A tyrosine one residue from the end of the target chain is the landmark of this binding site. Its broad aromatic ring belongs to a largely hydrophobic patch of beta strands, and its backbone is open to hydrogen bonding. The target is a Uma2 family endonuclease from Spirulina major CCY15215, possibly just one domain of it, and the binder is a nanobody.

Target sequence: MAPQVAFEILSPGNKKKDMETKFNFYQQHGIEEYYLYDPKKNRLQGWLRKGKKLEVISQMEGWESPRLGIKFSRIEGELALFYP

Starting nanobody: QVQLVETGGGLVQAGGSLRLSCAASGRTFSNYLMAWFRQAPGTEREFVALILRNGLALYADSVKGRFVISRDNDKNMAYLQMNSLKSEDTAIYYCGAGRSFTVSDGQRTLSYAYWGQGTQVTVSS

Folding the sequences together gives this model.
Amino acid sequence: MAPQVAFEILSPGNKKKDMETKFNFYQQHGIEEYYLYDPKKNRLQGWLRKGKKLEVISQMEGWESPRLGIKFSRIEGELALFYP
Amino acid sequence: QVQLVETGGGLVQAGGSLRLSCAASGRTFSNYLMAWFRQAPGTEREFVALILRNGLALYADSVKGRFVISRDNDKNMAYLQMNSLKSEDTAIYYCGAGRSFTVSDGQRTLSYAYWGQGTQVTVSS
């Protein structure tokens, strides 16, 4: 089965345009869930596919991925991925 | 209780390849995040790769594009295919099975985890 979920973690070498290119690539190629974590800002963003577009998930704290079955939680400046 | 055993380590020339295997015993293998970490002398154990039950994989920047993690839930096996090996890849490689994975600036940690004894990988120039 082709991957339907993408997860990217920003690193010091990542540029804004590179992330926009990845987002557009995933959106065009049928990714169902896309997650992006910026460790320096402790910022987690997520999008779910609705039709042809990836649409923002409004509340990421405690979010459980429908396809992965894992939860996302931010604790003390860290992102945790865990099975509930 | 999960017991983990790594195999496949050894001596290889730079540019070469090795495939590590991790055999897990336990009824709940599919309920774990599987990961490889490595430790060179004088350093802390560092994250290499993580794979979730459904095959989603994450990699350390230093190995991305060269290493491939995979798992076979039916056989309770996890694998690390290491290609284009460099001298800096020399380390003891540990297989881990955990319930939680945390990410921070510069740190990756597997928690509530069982660990194997490790297998030595030595890359010669």
């Amino acid at each position: 089965m082709a991957p339907q979920v993408a997860f990217e973690i920003l690193s010091p070498g990542n540029k804004k345009k590179d992330m926009e290119t990845k987002f557009n690539f995933y959106q065009q190629h049928g990714i169902e869930e896309y997650y992006l974590y910026d460790p320096k800002k402790n910022r987690l963003q997520g999008w779910l596919r609705k039709g042809k577009k990836l649409e923002v998930i409004s509340q990421m704290e405690g979010w459980e991925s429908p396809r992965l079955g894992i939860k996302f939680s931010r604790i003390e400046g860290e992102l945790a991925l865990f099975y509930p | 209780q999960v017991q983990l055993v790594e195999t496949g380590g050894g001596l290889v020339q730079a540019g070469g390849s090795l495939r590590l295997s991790c055999a897990a015993s336990g009824r709940t293998f599919s309920n774990y995040l599987m990961a490889w970490f490595r430790q060179a002398p004088g350093t802390e154990r560092e994250f290499v790769a993580l794979i979730l039950r459904n095959g989603l994989a994450l990699y350390a920047d230093s190995v991305k594009g060269r290493f491939v993690i995979s798992r076979d839930n039916d056989k309770n096996m996890a694998y690390l295919q290491m290609n284009s090996l460099k001298s800096e890849d020399t380390a003891i490689y540990y297989c881990g099975a955990g319930r939680s994975f945390t990410v921070s600036d510069g740190q990756r940690t597997l928690s509530y985890a069982y660990w194997g004894q490790g297998t030595q990988v030595t890359v010669s120039s």

Every structure and every effect on binding described here is computed, not measured. Residues are numbered sequentially along each chain, rather than by an antibody scheme.

In the starting model, all three of the nanobody's binding loops reach the target. CDR1 meets the landmark, Tyr83, while CDR2 covers target Val5, Phe7, Leu68 and Ile70. CDR3 runs along a target strand, pairing its backbone with those of Leu79, Leu81 and Tyr83. Each round makes one or more replacements in the running best, which at first is this starting nanobody.

## Round 1: Leu33

With Leu33→Asn in CDR1, the nanobody is predicted to bind far more weakly. Leucine rests against target Tyr83, whereas the asparagine variant cannot be placed reliably on the target. The side chains are similar in size, so the likely problem is putting a polar amide where the ring had a hydrophobic partner. Leu33 stays.

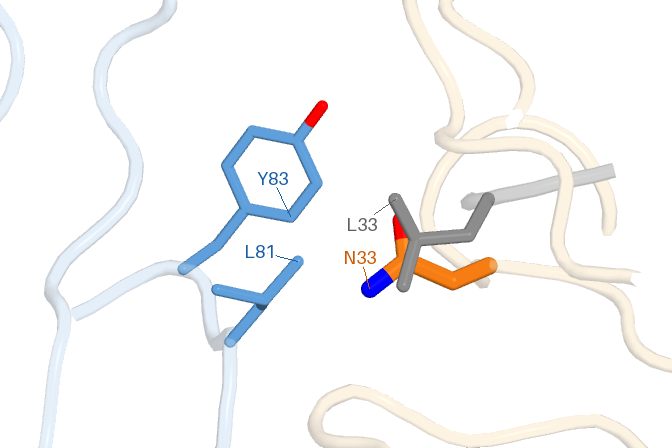
Leu33→Asn beside target Leu81 and Tyr83, with the old side chain in gray, the new one in orange and target residues in blue. Throughout, dashed lines are the polar contacts of just the one model drawn; a bond that most other predictions lack is treated as absent in the text.

## Round 2: Thr102 and Arg108

The CDR3 pair Thr102→Val and Arg108→Ile ranks far worse and is dropped. Thr102 originally brushes target Glu78, Leu79 and Ala80, and Arg108 just reaches Ile9. Making both hydrophobic leaves no dependable model of the complex. Such light contacts do not explain the loss, and either replacement could be responsible.

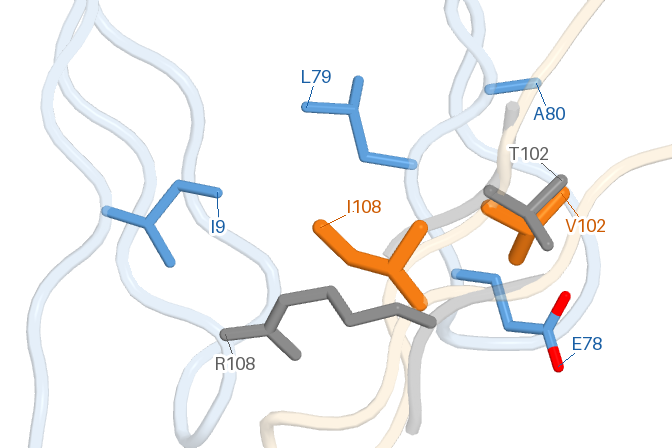
Thr102→Val and Arg108→Ile laid onto the earlier pose, near target Ile9, Glu78, Leu79 and Ala80.

## Round 3: Ser100 and Val103

Predicted binding is sharply reduced by Ser100→Asp with Val103→Ser, both in CDR3. Ser100 skims target Ala80, Leu81 and Phe82, while Val103 nestles against Ile9 and Tyr37 and pairs its backbone with Leu79. The variant finds no convincing position. Losing valine's hydrophobic contact is a plausible cause, though the new charge beside the strand may also matter. Neither replacement is kept.

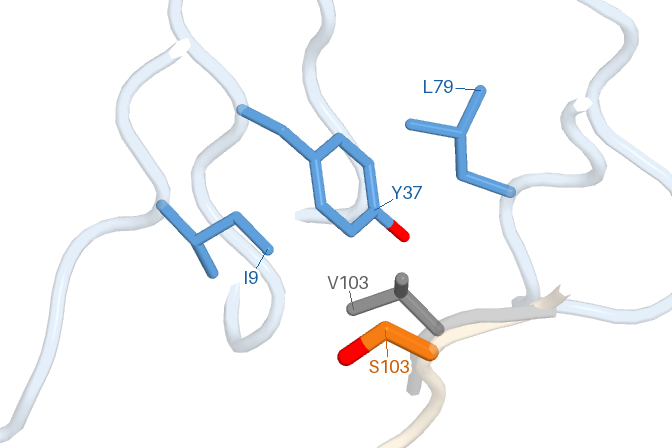
Val103→Ser superimposed on the earlier pose, with target Ile9, Tyr37 and Leu79.

## Round 4: Asn31 and Met34

Combining Asn31→Asp and Met34→Ile in CDR1 gives a design that underperforms the running best in silico. Position 31 grazes target Tyr83 before and after, and position 34 has no lasting contact in either form. The contacts offer no explanation, and the pair is set aside.

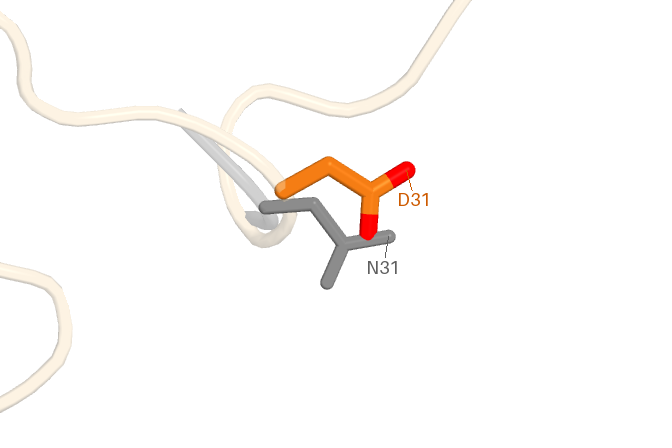
Asn31→Asp, with no target residue close enough to be drawn.

## Round 5: Ser30 and Asn31

Ser30→Gly together with Asn31→Asp ranks far worse. The nanobody is now modelled in a different pose. Position 30, previously without a steady partner, lightly meets target Pro39, and position 31 leaves Tyr83 for faint contact with Ile9 and Pro39. Glycine's flexibility or aspartate's charge might unsettle CDR1. The starting design remains the running best.

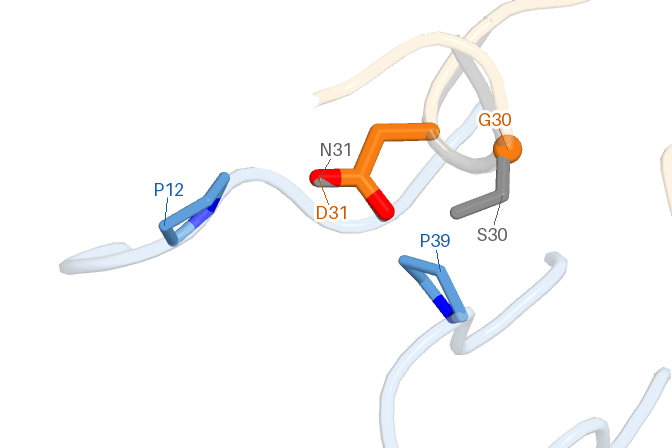
Ser30→Gly and Asn31→Asp near target Pro12 and Pro39, with the old binder laid onto the new pose.

## Round 6: Leu52

Leu52→Ile in CDR2 is predicted to bind more tightly and becomes the running best. Both side chains sit against target Leu68 and Ile70. Isoleucine has the same size and hydrophobic character but branches closer to the backbone, which may fit this patch better. The gain comes even though binder Arg53 loses a backbone hydrogen bond to target Tyr83, and binder Asp105 loses its packing against Pro39.

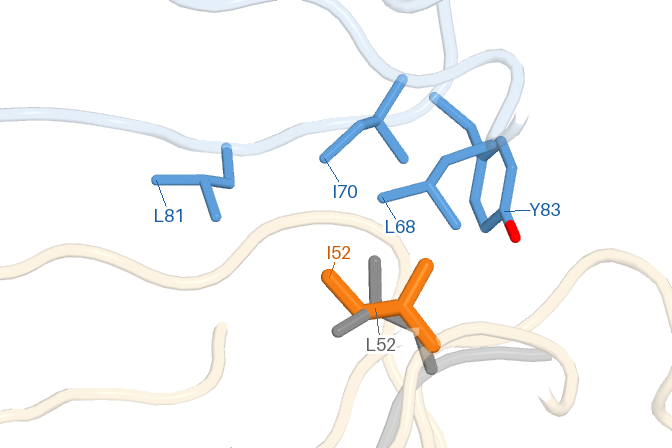
Leu52→Ile among target Leu68, Ile70, Leu81 and Tyr83.

## Round 7: Asn31

Made alone on the Ile52 design, Asn31→Asp is predicted to be severely damaging. Asparagine only grazes target Tyr83, yet with aspartate the binding mode becomes uncertain. Because the two are nearly the same shape, the result points to the negative charge or the loss of the amide's hydrogen bond donor. This replacement may also have contributed in rounds 4 and 5. Asn31 is retained.

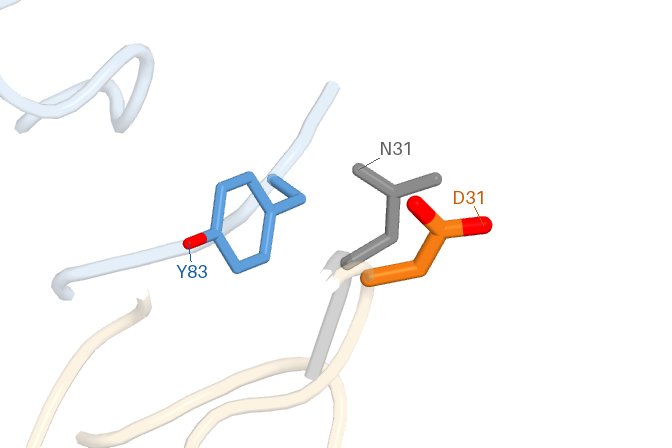
Asn31→Asp laid onto the earlier pose, beside target Tyr83.

## Round 8: Ser30

Predicted binding is essentially unchanged by Ser30→Thr in CDR1. In the running best, serine makes glancing contact with target Tyr83, and threonine does likewise. The hydroxyl is preserved, and the extra methyl group seems to have little to do at this edge of the interface. The running best keeps serine.

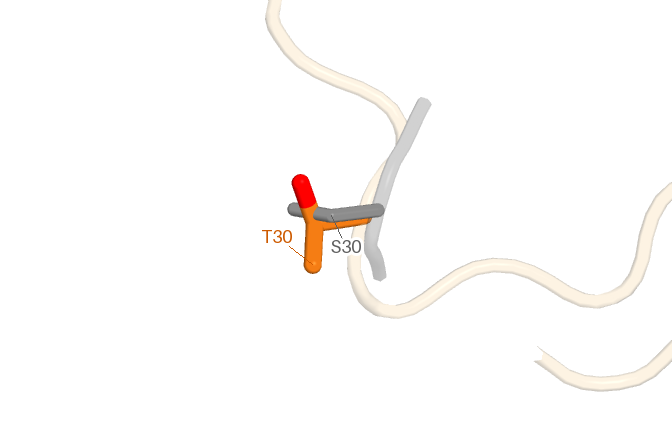
Ser30→Thr, with no target residue near enough to appear.

## Round 9: Phe101 and Asp105

A design carrying Phe101→Ala and Asp105→Asn in CDR3 ranks far worse and is discarded. Phe101 pairs its backbone with target Leu81, and Asp105 lies at the fringe of Pro39 and Lys40. After the replacements, no reliable complex emerges. Alanine could in principle make the same backbone bond, so the missing ring or the missing charge is a likelier cause.

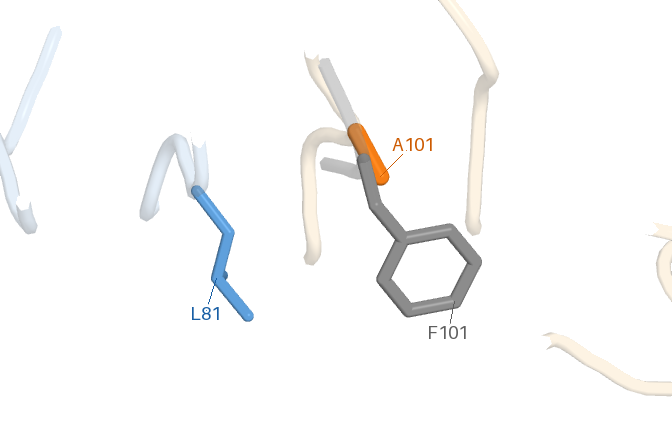
Phe101→Ala next to target Leu81.

## Round 10: Leu56 and Leu58

The CDR2 replacements Leu56→Tyr and Leu58→Ala greatly reduce predicted binding. Leu56 lies across target Val5, Ala6, Phe7 and Leu68, and Leu58 also leans on Phe7. The variant has no well-defined placement. Tyrosine may be too bulky for the first spot, or alanine too short for the second. Both leucines stay.

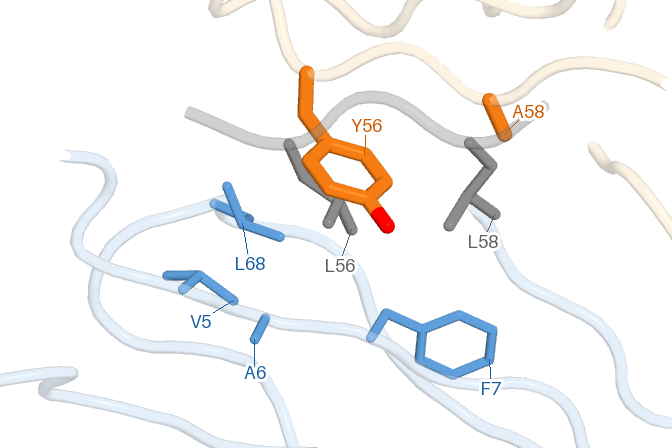
Leu56→Tyr and Leu58→Ala with target Val5, Ala6, Phe7 and Leu68.

## Round 11: Asn31 and Thr102

With Asn31→Glu in CDR1 and Thr102→Ser in CDR3, the nanobody is predicted to bind much more weakly. In the running best, Asn31 brushes target Tyr83 and Thr102 presses against Glu78, but the variant's contacts cannot be trusted. Another acidic residue at 31 fits the pattern seen with aspartate, although removing threonine's methyl group could also cost packing. Neither is carried forward.

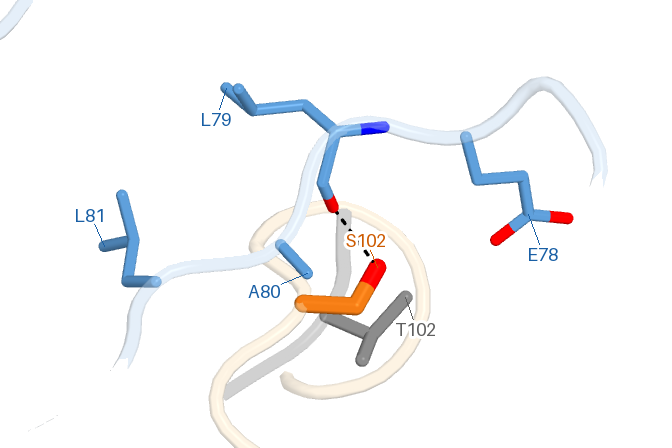
Thr102→Ser alongside target Glu78, Leu79, Ala80 and Leu81.

## Round 12: Leu56 and Arg108

Leu56→Tyr in CDR2, now paired with Arg108→Tyr in CDR3, underperforms badly in silico and is rejected. Beforehand, Leu56 covers the patch around target Phe7 and Arg108 lies against Ile9. Afterwards, the nanobody has no clear position. Tyrosine at 56 is common to this loss and that of round 10, which casts suspicion on it, but it is not tested alone.

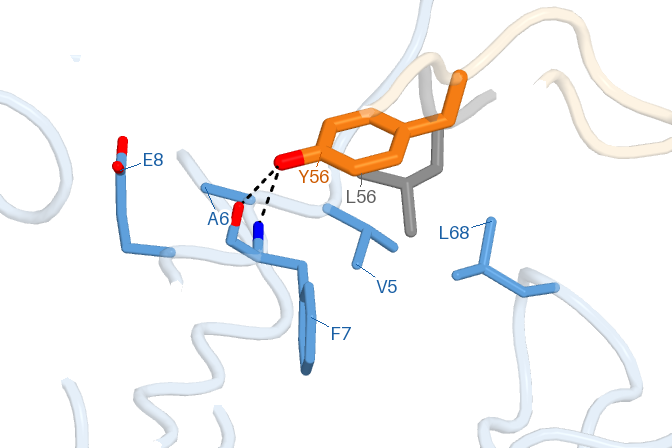
Leu56→Tyr with target Val5, Ala6, Phe7, Glu8 and Leu68.

## Round 13: Phe101

On its own, Phe101→Val is predicted to be highly damaging. Phenylalanine's backbone hydrogen bond to target Leu81 gives way to a complex too uncertain to interpret. Valine is hydrophobic and well suited to strands, so those properties appear insufficient. The ring may help hold CDR3 in shape for pairing, which would also fit the alanine result in round 9. Phe101 remains.

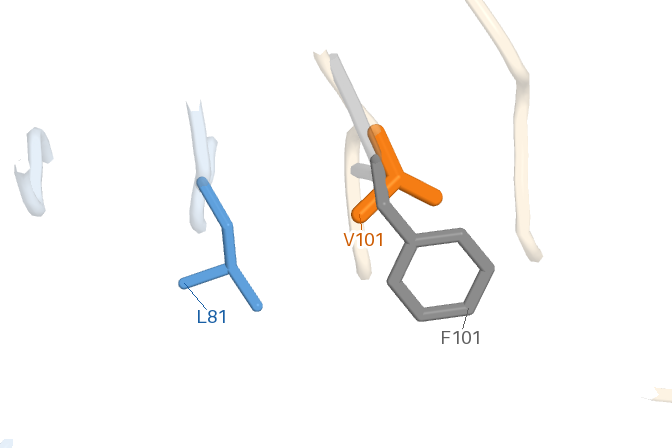
Phe101→Val beside target Leu81.

## Round 14: Arg53 and Val103

Arg53→Lys in CDR2 with Val103→Leu in CDR3 outperforms the running best in silico, and both are carried forward alongside Ile52. Arg53 had rested on target Leu68 and hydrogen bonded to its backbone. Lysine gives up that bond but lies against both Leu68 and Tyr83, hydrophobic surfaces that can suit its long carbon chain.

At 103, leucine preserves the contact with target Tyr37 and the backbone bond to Leu79, while its side chain trades Ile9 for Leu79. Binder Arg108 also loses its packing against Ile9. A better fit at either replaced position could account for the gain, so neither gets sole credit.

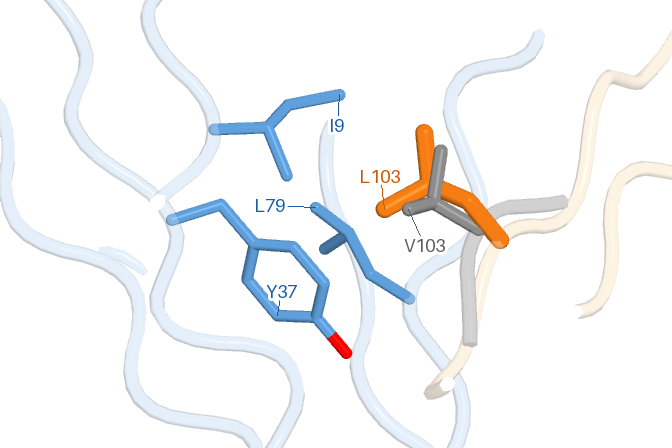
Val103→Leu among target Ile9, Tyr37 and Leu79.

## Round 15: Ser30 and Arg99

Ser30→Thr in CDR1 and Arg99→Lys in CDR3 are predicted to be tolerated, ranking about level with the running best. Position 30 still skims target Tyr83. Lysine at 99 keeps the backbone pairing with Tyr83 but loses arginine's packing on that residue and its hydrogen bond to the Pro84 backbone. Meanwhile, binder Asn31 settles against Tyr83, perhaps compensating. With no clear gain, the pair is not adopted.

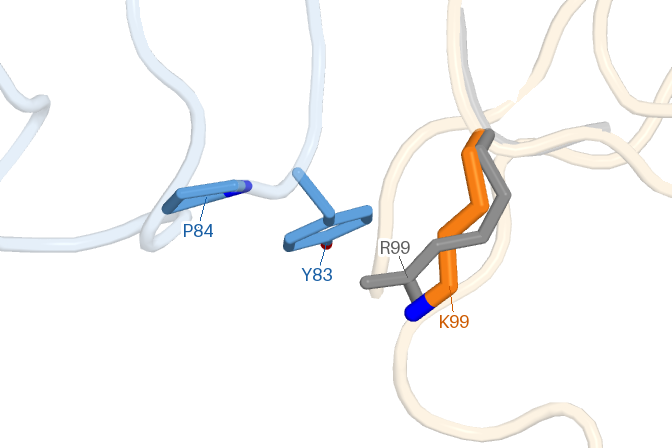
Arg99→Lys near target Tyr83 and Pro84.

## Round 16: Tyr32

Tyr32→Asp in CDR1 ranks far worse, so tyrosine stays. Both residues make only marginal contact with target Tyr83, which leaves the drop unexplained by the interface. The ring may support the nanobody's own loops, or negative charge may be unwelcome here, as it seems to be at position 31.

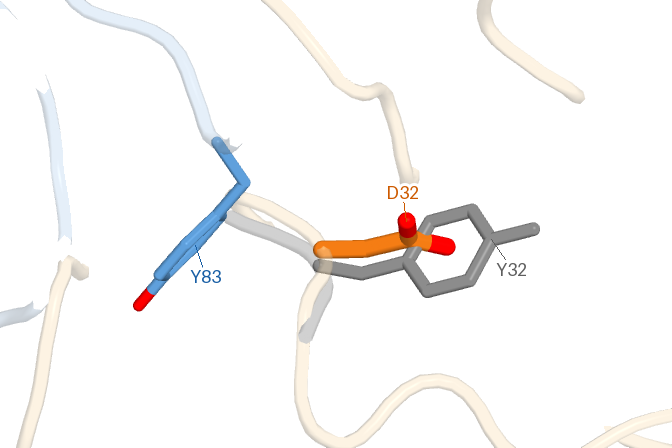
Tyr32→Asp beside target Tyr83.

## Round 17: Leu103

Predicted binding is greatly reduced by Leu103→Phe in CDR3. Phenylalanine retains leucine's contacts with target Tyr37 and Leu79, including the backbone bond, and also reaches Phe7, Ile9 and Leu81. The contacts alone would suggest a gain, but touching more of the target need not mean fitting it better. The rigid ring may crowd the site or strain the loop in a way that valine and leucine do not. Leucine is kept.

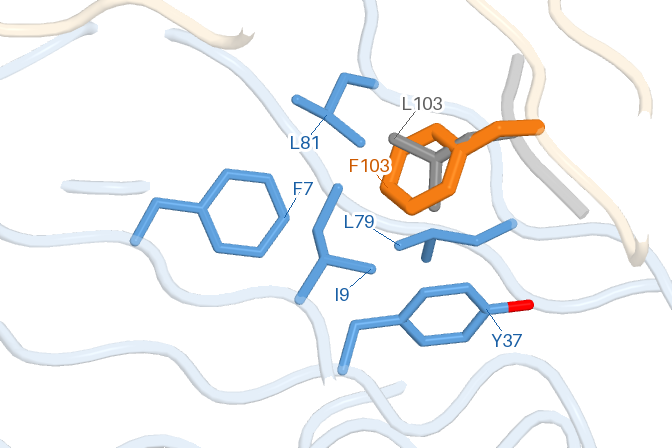
Leu103→Phe among target Phe7, Ile9, Tyr37, Leu79 and Leu81.

## What this target wants

The best design overall comes from round 14 and carries Leu52→Ile, Arg53→Lys and Val103→Leu. It ranks far better than the starting nanobody, and its interface is predicted with confidence.

Final nanobody: QVQLVETGGGLVQAGGSLRLSCAASGRTFSNYLMAWFRQAPGTEREFVALIIKNGLALYADSVKGRFVISRDNDKNMAYLQMNSLKSEDTAIYYCGAGRSFTLSDGQRTLSYAYWGQGTQVTVSS

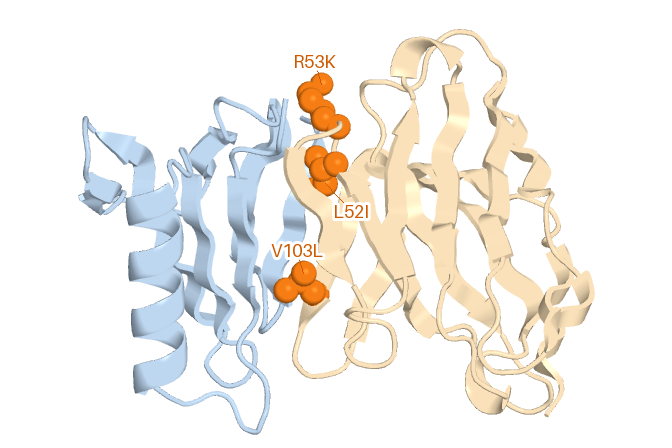
The whole final complex, with the target in pale blue, the binder in pale orange and the side chains that differ from the start as orange spheres.

The predictions favor a binder that pairs with the target's strand and covers the hydrophobic surface beside it. Binder positions 99, 101 and 103 supply the backbone bonds, to target Tyr83, Leu81 and Leu79 respectively. Position 99 appears to accept arginine or lysine, 101 favors phenylalanine over smaller side chains, and 103 does best with a medium aliphatic residue, leucine in the final design. In that model, binder Thr102 and Ser104 also rest on target Glu78, and binder Asp105 meets Pro39 and forms a salt bridge with Lys40, though none of these is tested alone.

For the hydrophobic surface, the favored design uses branched aliphatic side chains: Leu33 on target Tyr83, Ile52 on Leu68 and Ile70, and Leu56 and Leu58 around Phe7. The binder's Lys53 spans target Leu68 and Tyr83.

The predictions argue against acidic residues at binder positions 31 and 32, a polar amide at 33, and phenylalanine at 103. Tyrosine at 56, alanine at 58 and serine at 103 also look risky, although the evidence against them comes only from paired replacements.